Side-chain replacements in a minibinder against a Chloroflexota rhodanese domain-containing protein

The starting design is an 88-residue minibinder that lays three strands and its second helix against a rhodanese domain-containing protein from Chloroflexota. All structures and binding effects described here are computed, and none is measured.

Target sequence: MYTNISPTWLSYLIANSKHFILVDIRDDIDRNINYIKSSYHIKASEITKELKQLTSCKKTKIIIYDSCNDHSPIAATILLKTGYHNISILEGGLKQWLSEQYPVETNTK

Starting binder sequence: RSLKELEEEIKKLMSPANFEQFRELAEDNGVSEEAFAEILEKLLELAKESKEIEVYEFEIDGFEVEAFVIFDKNGNPRIDQANIYPAN

The two are predicted to dock like this:
């Protein structure tokens, strides 16, 4: 079973430098507009392969997000089946994160 | 304390929507009523003793539990959200 984590909880984890891996599973077009600080960009289709390169520890806290979580449940389920134990989805996706006025980074020079 | 009494006490610290989500998560993981009562009792203890915003983690009956404890404007502890997953 994957879990859900609120924007408030994620904001706390980022602000306090807690140990977790944050993954943006959106396409390149979306990533180039904005993203949550400290997130790795790993498209949903590459998630098992690329995540293995970041951590071999199956108990690592992994938080994934999409724009509106259309693809997040499937990606989370794949990671659980791969053996990761602690998979969370950002509740409401990037849409809710923005609507609650949490910060994003932009790819501007 | 009975499970019903523990649930009533937790709902004083946690929004009804987030408690229901937590309860459904426990059911979906196959957490027994006995284990769930132990989990709620531990959550109440941790929130009561908490002195700062923190994420608490513990294991009961092969389940990992994590809870995000915050404080309202009066300084009273609240559980923003709690999650549960198998320890292995």
């Amino acid at each position: 079973m994957y879990t859900n984590i609120s924007p408030t909880w994620l904001s706390y984890l980022i602000a306090n430098s807690k140990h977790f891996i944050l993954v943006d599973i959106r396409d390149d077009i979306d990533r180039n507009i904005n993203y949550i600080k400290s997130s790795y960009h790993i498209k949903a289709s590459e998630i098992t392969k690329e995540l293995k390169q970041l951590t071999s520890c199956k108990k690592t806290k992994i938080i994934i997000y999409d724009s509106c979580n259309d693809h997040s449940p499937i990606a989370a389920t794949i990671l659980l089946k791969t053996g990761y134990h602690n998979i969370s989805i950002l509740e409401g996706g990037l849409k809710q994160w923005l609507s609650e006025q949490y910060p994003v980074e932009t790819n501007t020079k | 304390r009975s499970l019903k009494e523990l649930e009533e006490e937790i709902k004083k610290l946690m929004s009804p929507a987030n408690f229901e989500q937590f309860r459904e998560l426990a059911e979906d993981n196959g957490v027994s009523e006995e284990a769930f009562a132990e989990i709620l009792e531990k959550l109440l203890e941790l929130a009561k003793e908490s002195k700062e915003i923190e994420v608490y983690e513990f294991e009961i009956d092969g389940f990992e539990v994590e809870a995000f404890v915050i404080f309202d404007k009066n300084g009273n502890p609240r559980i923003d959200q709690a999650n549960i997953y198998p320890a292995n």

Binder I53, V55 and F68 pack against a target helix carrying T8, W9 and Y12, and binder E54 hydrogen-bonds to that tyrosine. Binder E66 lies against target W9 and forms a salt bridge with target K61. On the binder's third strand, D80, Q81 and N83 follow the target from T3 to S6, while Y85 hydrogen-bonds to target N86. Binder D28, on the second helix, rests against target M1. This design is the first lead, and each candidate is built on the current lead and compared with it.

Candidate 1. Once A82D and N83G are made, the binder is predicted to grip the target far more loosely, and no reliable pose emerges. In the lead, binder N83 packs against target T3 and hydrogen-bonds to the backbone of target N4, while binder A82 grazes target W9. Glycine removes those side-chain contacts and tends to destabilize strands, and aspartate brings a charge near the tryptophan. Either could be responsible.

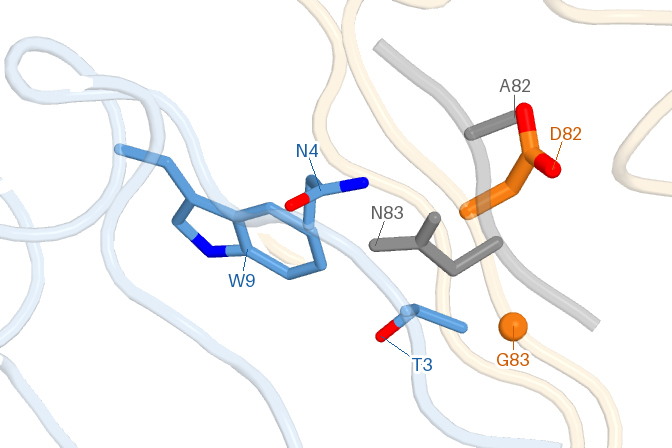
Binder N83G and A82D beside target T3, N4 and W9, with old side chains in gray, new ones in orange and target residues in blue. In every panel, a dashed line is a polar contact in that particular model; the description keeps to bonds found in a majority of the models.

Candidate 2. With A67G and F68W in place, modelled engagement is much worse, again without a dependable pose. Binder F68 normally fits against target T8, W9 and Y12, whereas binder A67 only brushes target W9. The larger indole may not fit there, or glycine may loosen the strand that presents it.

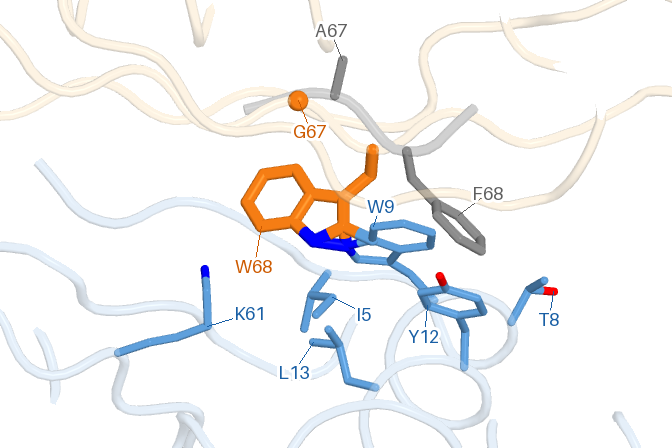
Binder F68W and A67G near target T8, W9 and Y12.

Candidate 3. The E66L and N88D variant is expected to bind far more loosely and cannot be placed with confidence. Leucine cannot reproduce the salt bridge from binder E66 to target K61. Binder N88 has only marginal contact with target K59 and H85, so position 66 is the likelier cause.

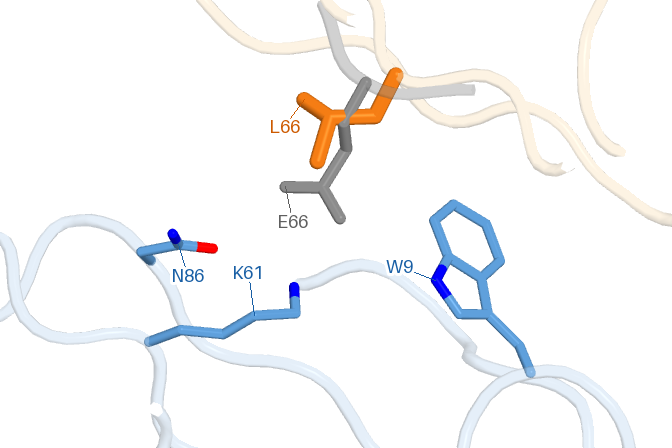
Binder E66L with target W9, K61 and N86.

Candidate 4. Carrying E54K and Y85V, the binder is improved in predicted binding. Binder K54 gives up the hydrogen bond to target Y12, and binder V85 keeps only the packing against target N86. Binder Q21 now packs on target T3 and hydrogen-bonds to target N4, taking over from binder N83. This rearrangement may outweigh the two bonds surrendered at the replaced positions. Both replacements are carried forward.

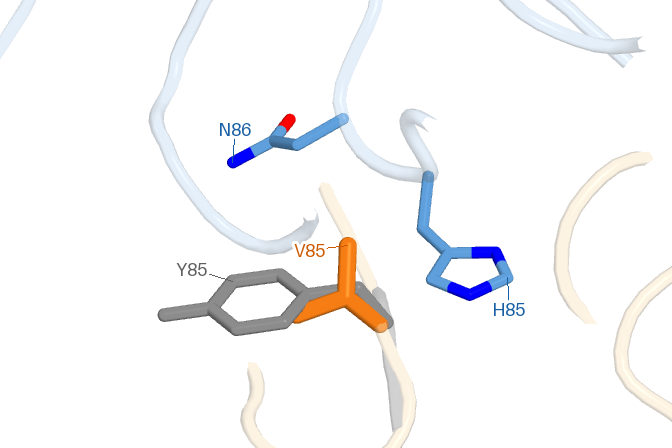
Binder Y85V beside target H85 and N86, with the old binder laid onto the new pose.

Candidate 5. In the E24S and D28Y variant, the computed hold on the target is stronger. Both binder positions pack against target M1 before and after, and position 28 keeps a hydrogen bond to its backbone, so the contacts do not explain the gain. An aromatic ring and fewer acidic groups may make better surroundings for a methionine. Both replacements join the lead.

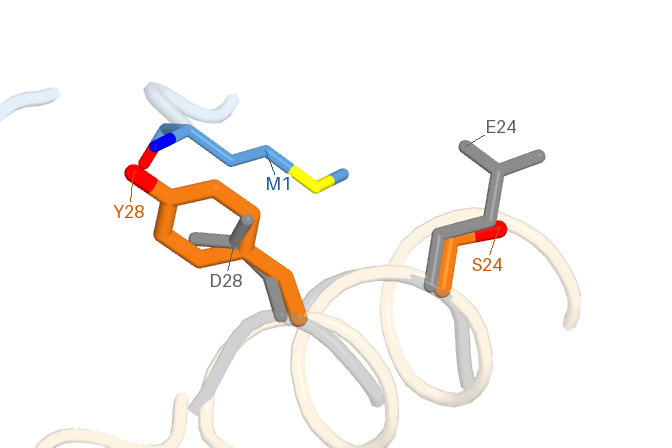
Binder D28Y and E24S around target M1.

Candidate 6. Combining E66H and F68M is a large predicted loss for binding. Binder H66 still lies against target W9 but loses the salt bridge to target K61. Binder M68 reaches target T8, W9 and Y12 as phenylalanine does, though without a flat ring. The contacts of binder I53 with target Y12, V85 with target H85 and A87 with target K59 also disappear, suggesting a wider disturbance.

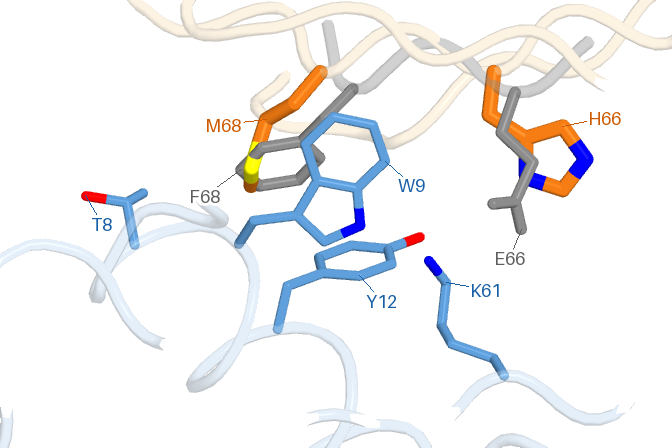
Binder F68M and E66H with target T8, W9, Y12 and K61.

Candidate 7. Once K54R and D80N are made, the binder should grip about as tightly as the current lead, according to the prediction. Binder R54, like the lysine, hardly meets target Y12. Binder N80 preserves the hydrogen bond to target S6, which apparently needs no negative charge. The lead is unchanged.

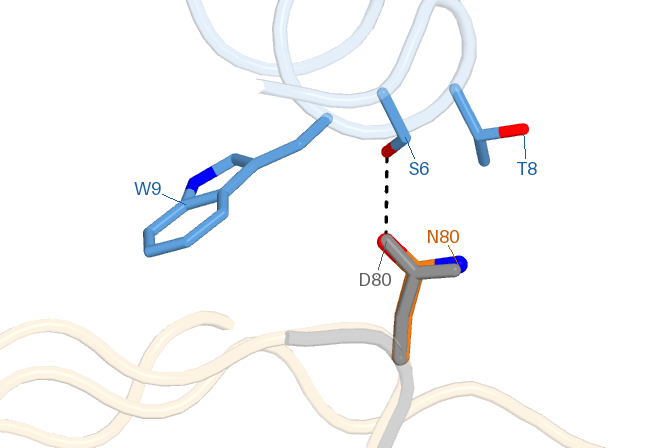
Binder D80N near target S6, T8 and W9.

Candidate 8. With S24M and D80F in place, the target is engaged far less well in the model. Binder M24 still packs against target M1, but binder F80 can only rest on target S6, without the hydrogen bond. Binder Q81 gains a bond to that serine while losing its packing on target I5 and its bond to target E91, and binder I53 leaves target Y12. A bulky ring at position 80 may disturb its neighbor, although S24M could contribute.

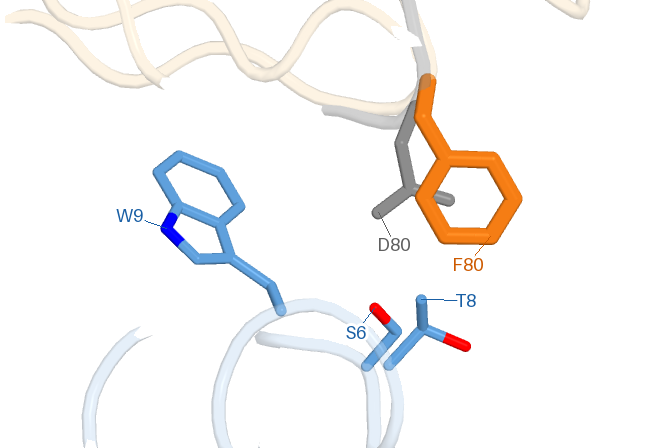
Binder D80F near target S6, T8 and W9.

Candidate 9. The K54L and Q81T variant is predicted to bind much more loosely. Binder Q81 hydrogen-bonds to the backbone of target N4 and S6 and to target E91, and packs against target I5, S6 and W9. The shorter threonine retains only the tryptophan contact. Binder position 54 stays marginal to target Y12, which points to the lost glutamine network as the cause.

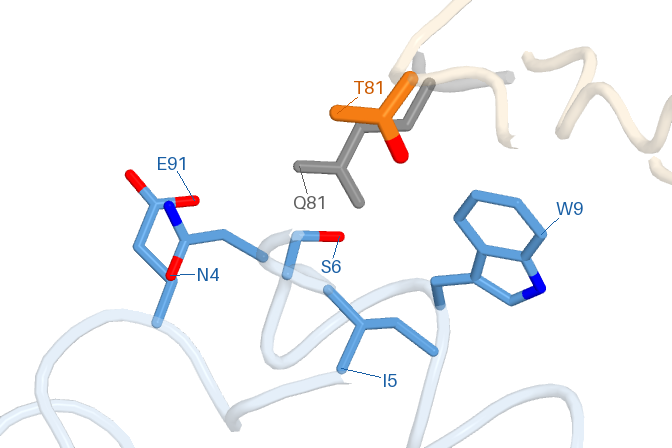
Binder Q81T with target N4, I5, S6, W9 and E91.

Candidate 10. Carrying F68L and Q81G, the binder is impaired in computed binding. Binder L68 keeps target T8 and W9 but no longer reaches Y12, and binder G81 retains just a glancing contact with target W9. At the edges, binder K54 replaces I53 against target Y12, binder N88 replaces A87 in bonding to target K59, and binder V85 leaves target H85. The contacts do not explain why this loss is smaller than that of candidate 9.

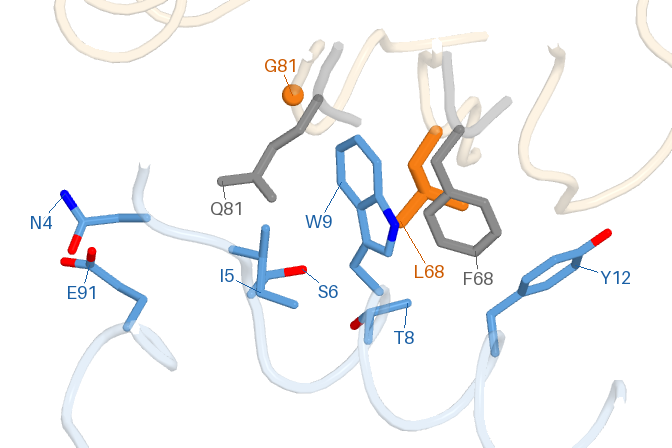
Binder Q81G and F68L with target N4, I5, S6, T8, W9, Y12 and E91.

Candidate 11. In the F68R and A87L variant, the predicted hold is far weaker, and no credible pose is found. Arginine puts a flexible, charged group where binder F68 meets target T8, W9 and Y12. Binder A87 bonds to target K59 through its backbone, which leucine could also do, so suspicion falls mainly on position 68.

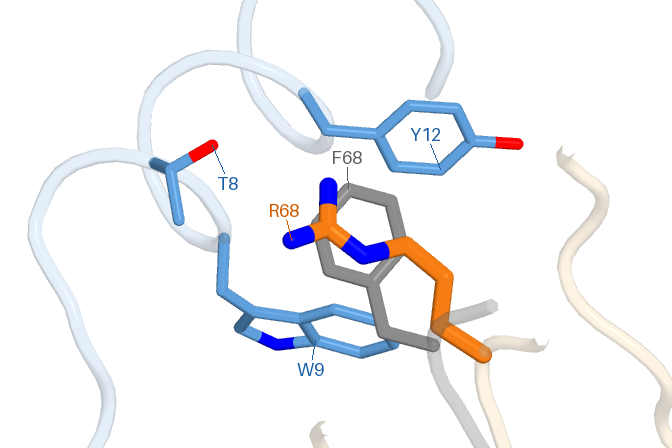
Binder F68R facing target T8, W9 and Y12.

Candidate 12. Pairing V55M with A82V is a predicted gain for binding. Binder V55 packs against target W9 and Y12. Methionine keeps both, extends to target L13 and K18, and adds a backbone hydrogen bond to target Y12. Binder V82 only grazes target W9, as alanine does, so the longer reach at position 55 is the likelier source. Binder I53 leaves target Y12 and binder V85 leaves target H85, but the pair becomes part of the lead.

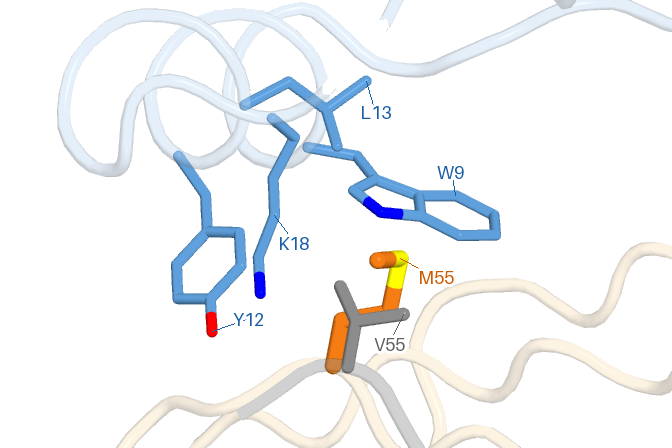
Binder V55M with target W9, Y12, L13 and K18.

Candidate 13. Once V85S and A87N are made, the modelled grip is about as tight as that of the current lead. Binder S85 loses most of the packing on target N86, while binder N87 keeps the backbone bond to target K59. New contacts from binder N83 to target W9 and from binder P86 to target H85 may compensate. Neither replacement is kept.

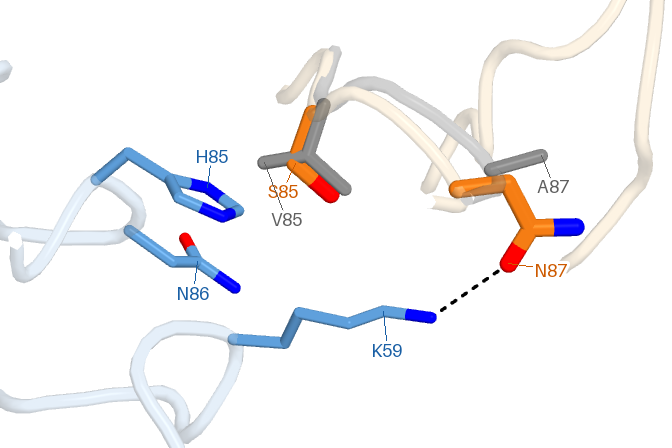
Binder V85S and A87N near target K59, H85 and N86.

Candidate 14. With F68Q and Q81S in place, predicted engagement is far worse, and the binder has no trustworthy pose. The ring facing target T8, W9 and Y12 becomes a polar amide, and serine is probably too short to span the glutamine's target partners N4, S6 and E91. Their shares of the loss cannot be separated.

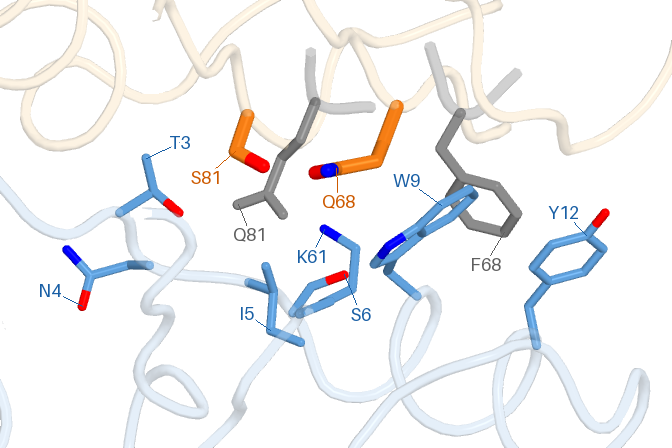
Binder Q81S and F68Q near target N4, I5, S6, W9 and Y12.

Candidate 15. The L25F and E66G variant is computed to bind far more loosely. Binder F25 packs against target M1 and T3 as leucine does. Binder G66 loses the salt bridge to target K61 and nearly all contact with target W9, and binder M55 slips off target K18. As in candidates 3 and 6, a large loss accompanies removal of the glutamate, suggesting that its charge matters.

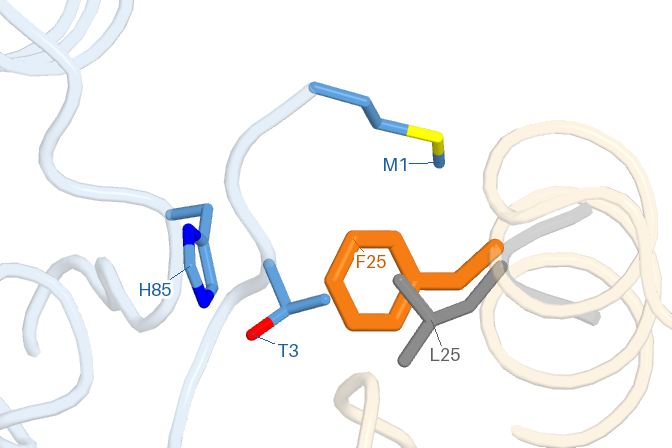
Binder L25F with target M1, T3 and H85.

Candidate 16. Carrying D80N and A87M, the binder is essentially unchanged in predicted binding. Binder N80 again hydrogen-bonds to target S6, binder M87 keeps the backbone bond to target K59, and binder P86 gains packing on target H85. Tolerance of both asparagine and methionine at position 87 fits a contact made by the main chain. The current lead stays.

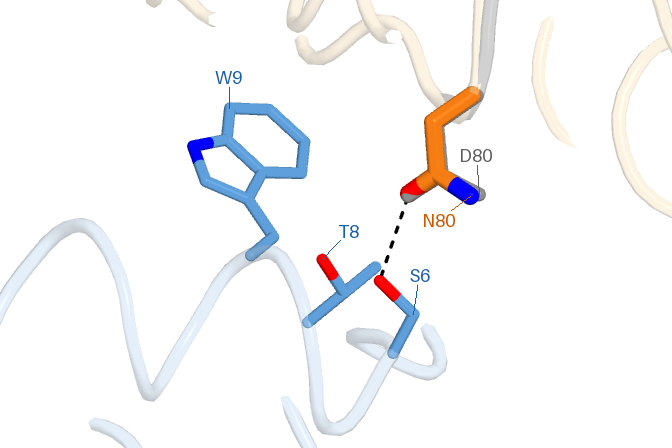
Binder D80N alongside target S6, T8 and W9.

Candidate 17. In the Q81M and V82I variant, the hold is expected to be weaker. Binder M81 packs against target N4, I5, S6 and W9 but makes none of the glutamine's hydrogen bonds. Binder I82 only skims target T3 and W9. Filling the space at position 81 thus seems insufficient without the amide.

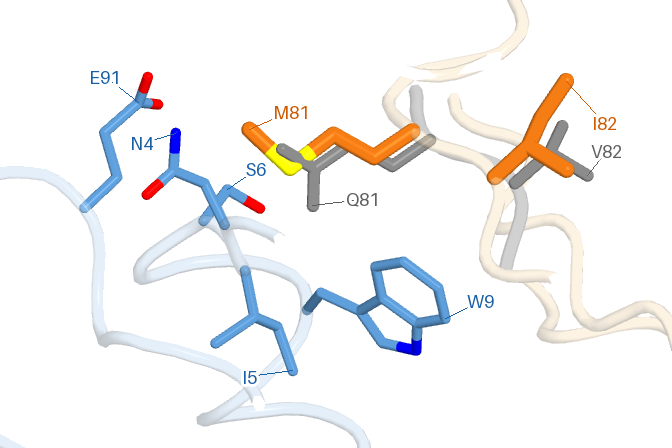
Binder Q81M and V82I with target N4, I5, S6, W9 and E91.

Candidate 18. Together, M55W and P86W are a large loss for modelled binding. Binder W55 retains all the methionine's contacts with target W9, Y12, L13 and K18, and binder I53 returns to target Y12. Binder W86 remains as peripheral to target K59 and H85 as the proline. The contacts do not account for the result, though a poorly fitting indole or an altered backbone at position 86 might.

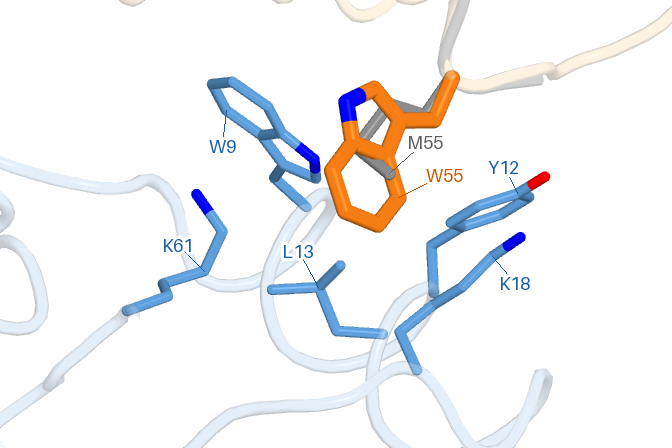
Binder M55W with target W9, Y12, L13, K18 and K61.

The best design overall is candidate 12, which carries E24S, D28Y, E54K, V55M, A82V and Y85V. It has a confidently modelled interface and is predicted to bind far better than the starting design.

Final binder sequence: RSLKELEEEIKKLMSPANFEQFRSLAEYNGVSEEAFAEILEKLLELAKESKEIKMYEFEIDGFEVEAFVIFDKNGNPRIDQVNIVPAN

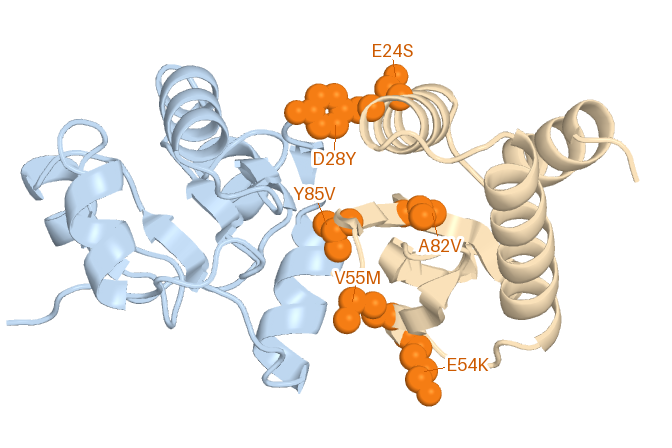
The whole final complex, with the target in pale blue, the binder in pale orange and side chains that differ from the start as orange spheres.

Because replacements come in pairs, the preferences at single positions are inferences. The predictions favor a binder that covers the target's W9 and Y12 with well-fitted nonpolar side chains: phenylalanine at binder position 68, and methionine at 55, reaching on to target L13 and K18. Around these they favor glutamate at binder 66 to pair with target K61, glutamine at 81 to bond with target N4, S6 and E91, and aspartate or asparagine at 80 for target S6. Binder Q21, S24, L25 and Y28 complete the interface along target M1, T3 and N4. Binder positions 54, 85 and 87 appear more permissive.

The predictions disfavor removing the charge at binder 66, shortening the side chain or losing the amide at 81, and exchanging the phenylalanine at 68 for any residue tried. They also advise caution with glycine in the strands and with large rings at binder 55, 80 or 86, since equal or greater contact does not assure better computed binding.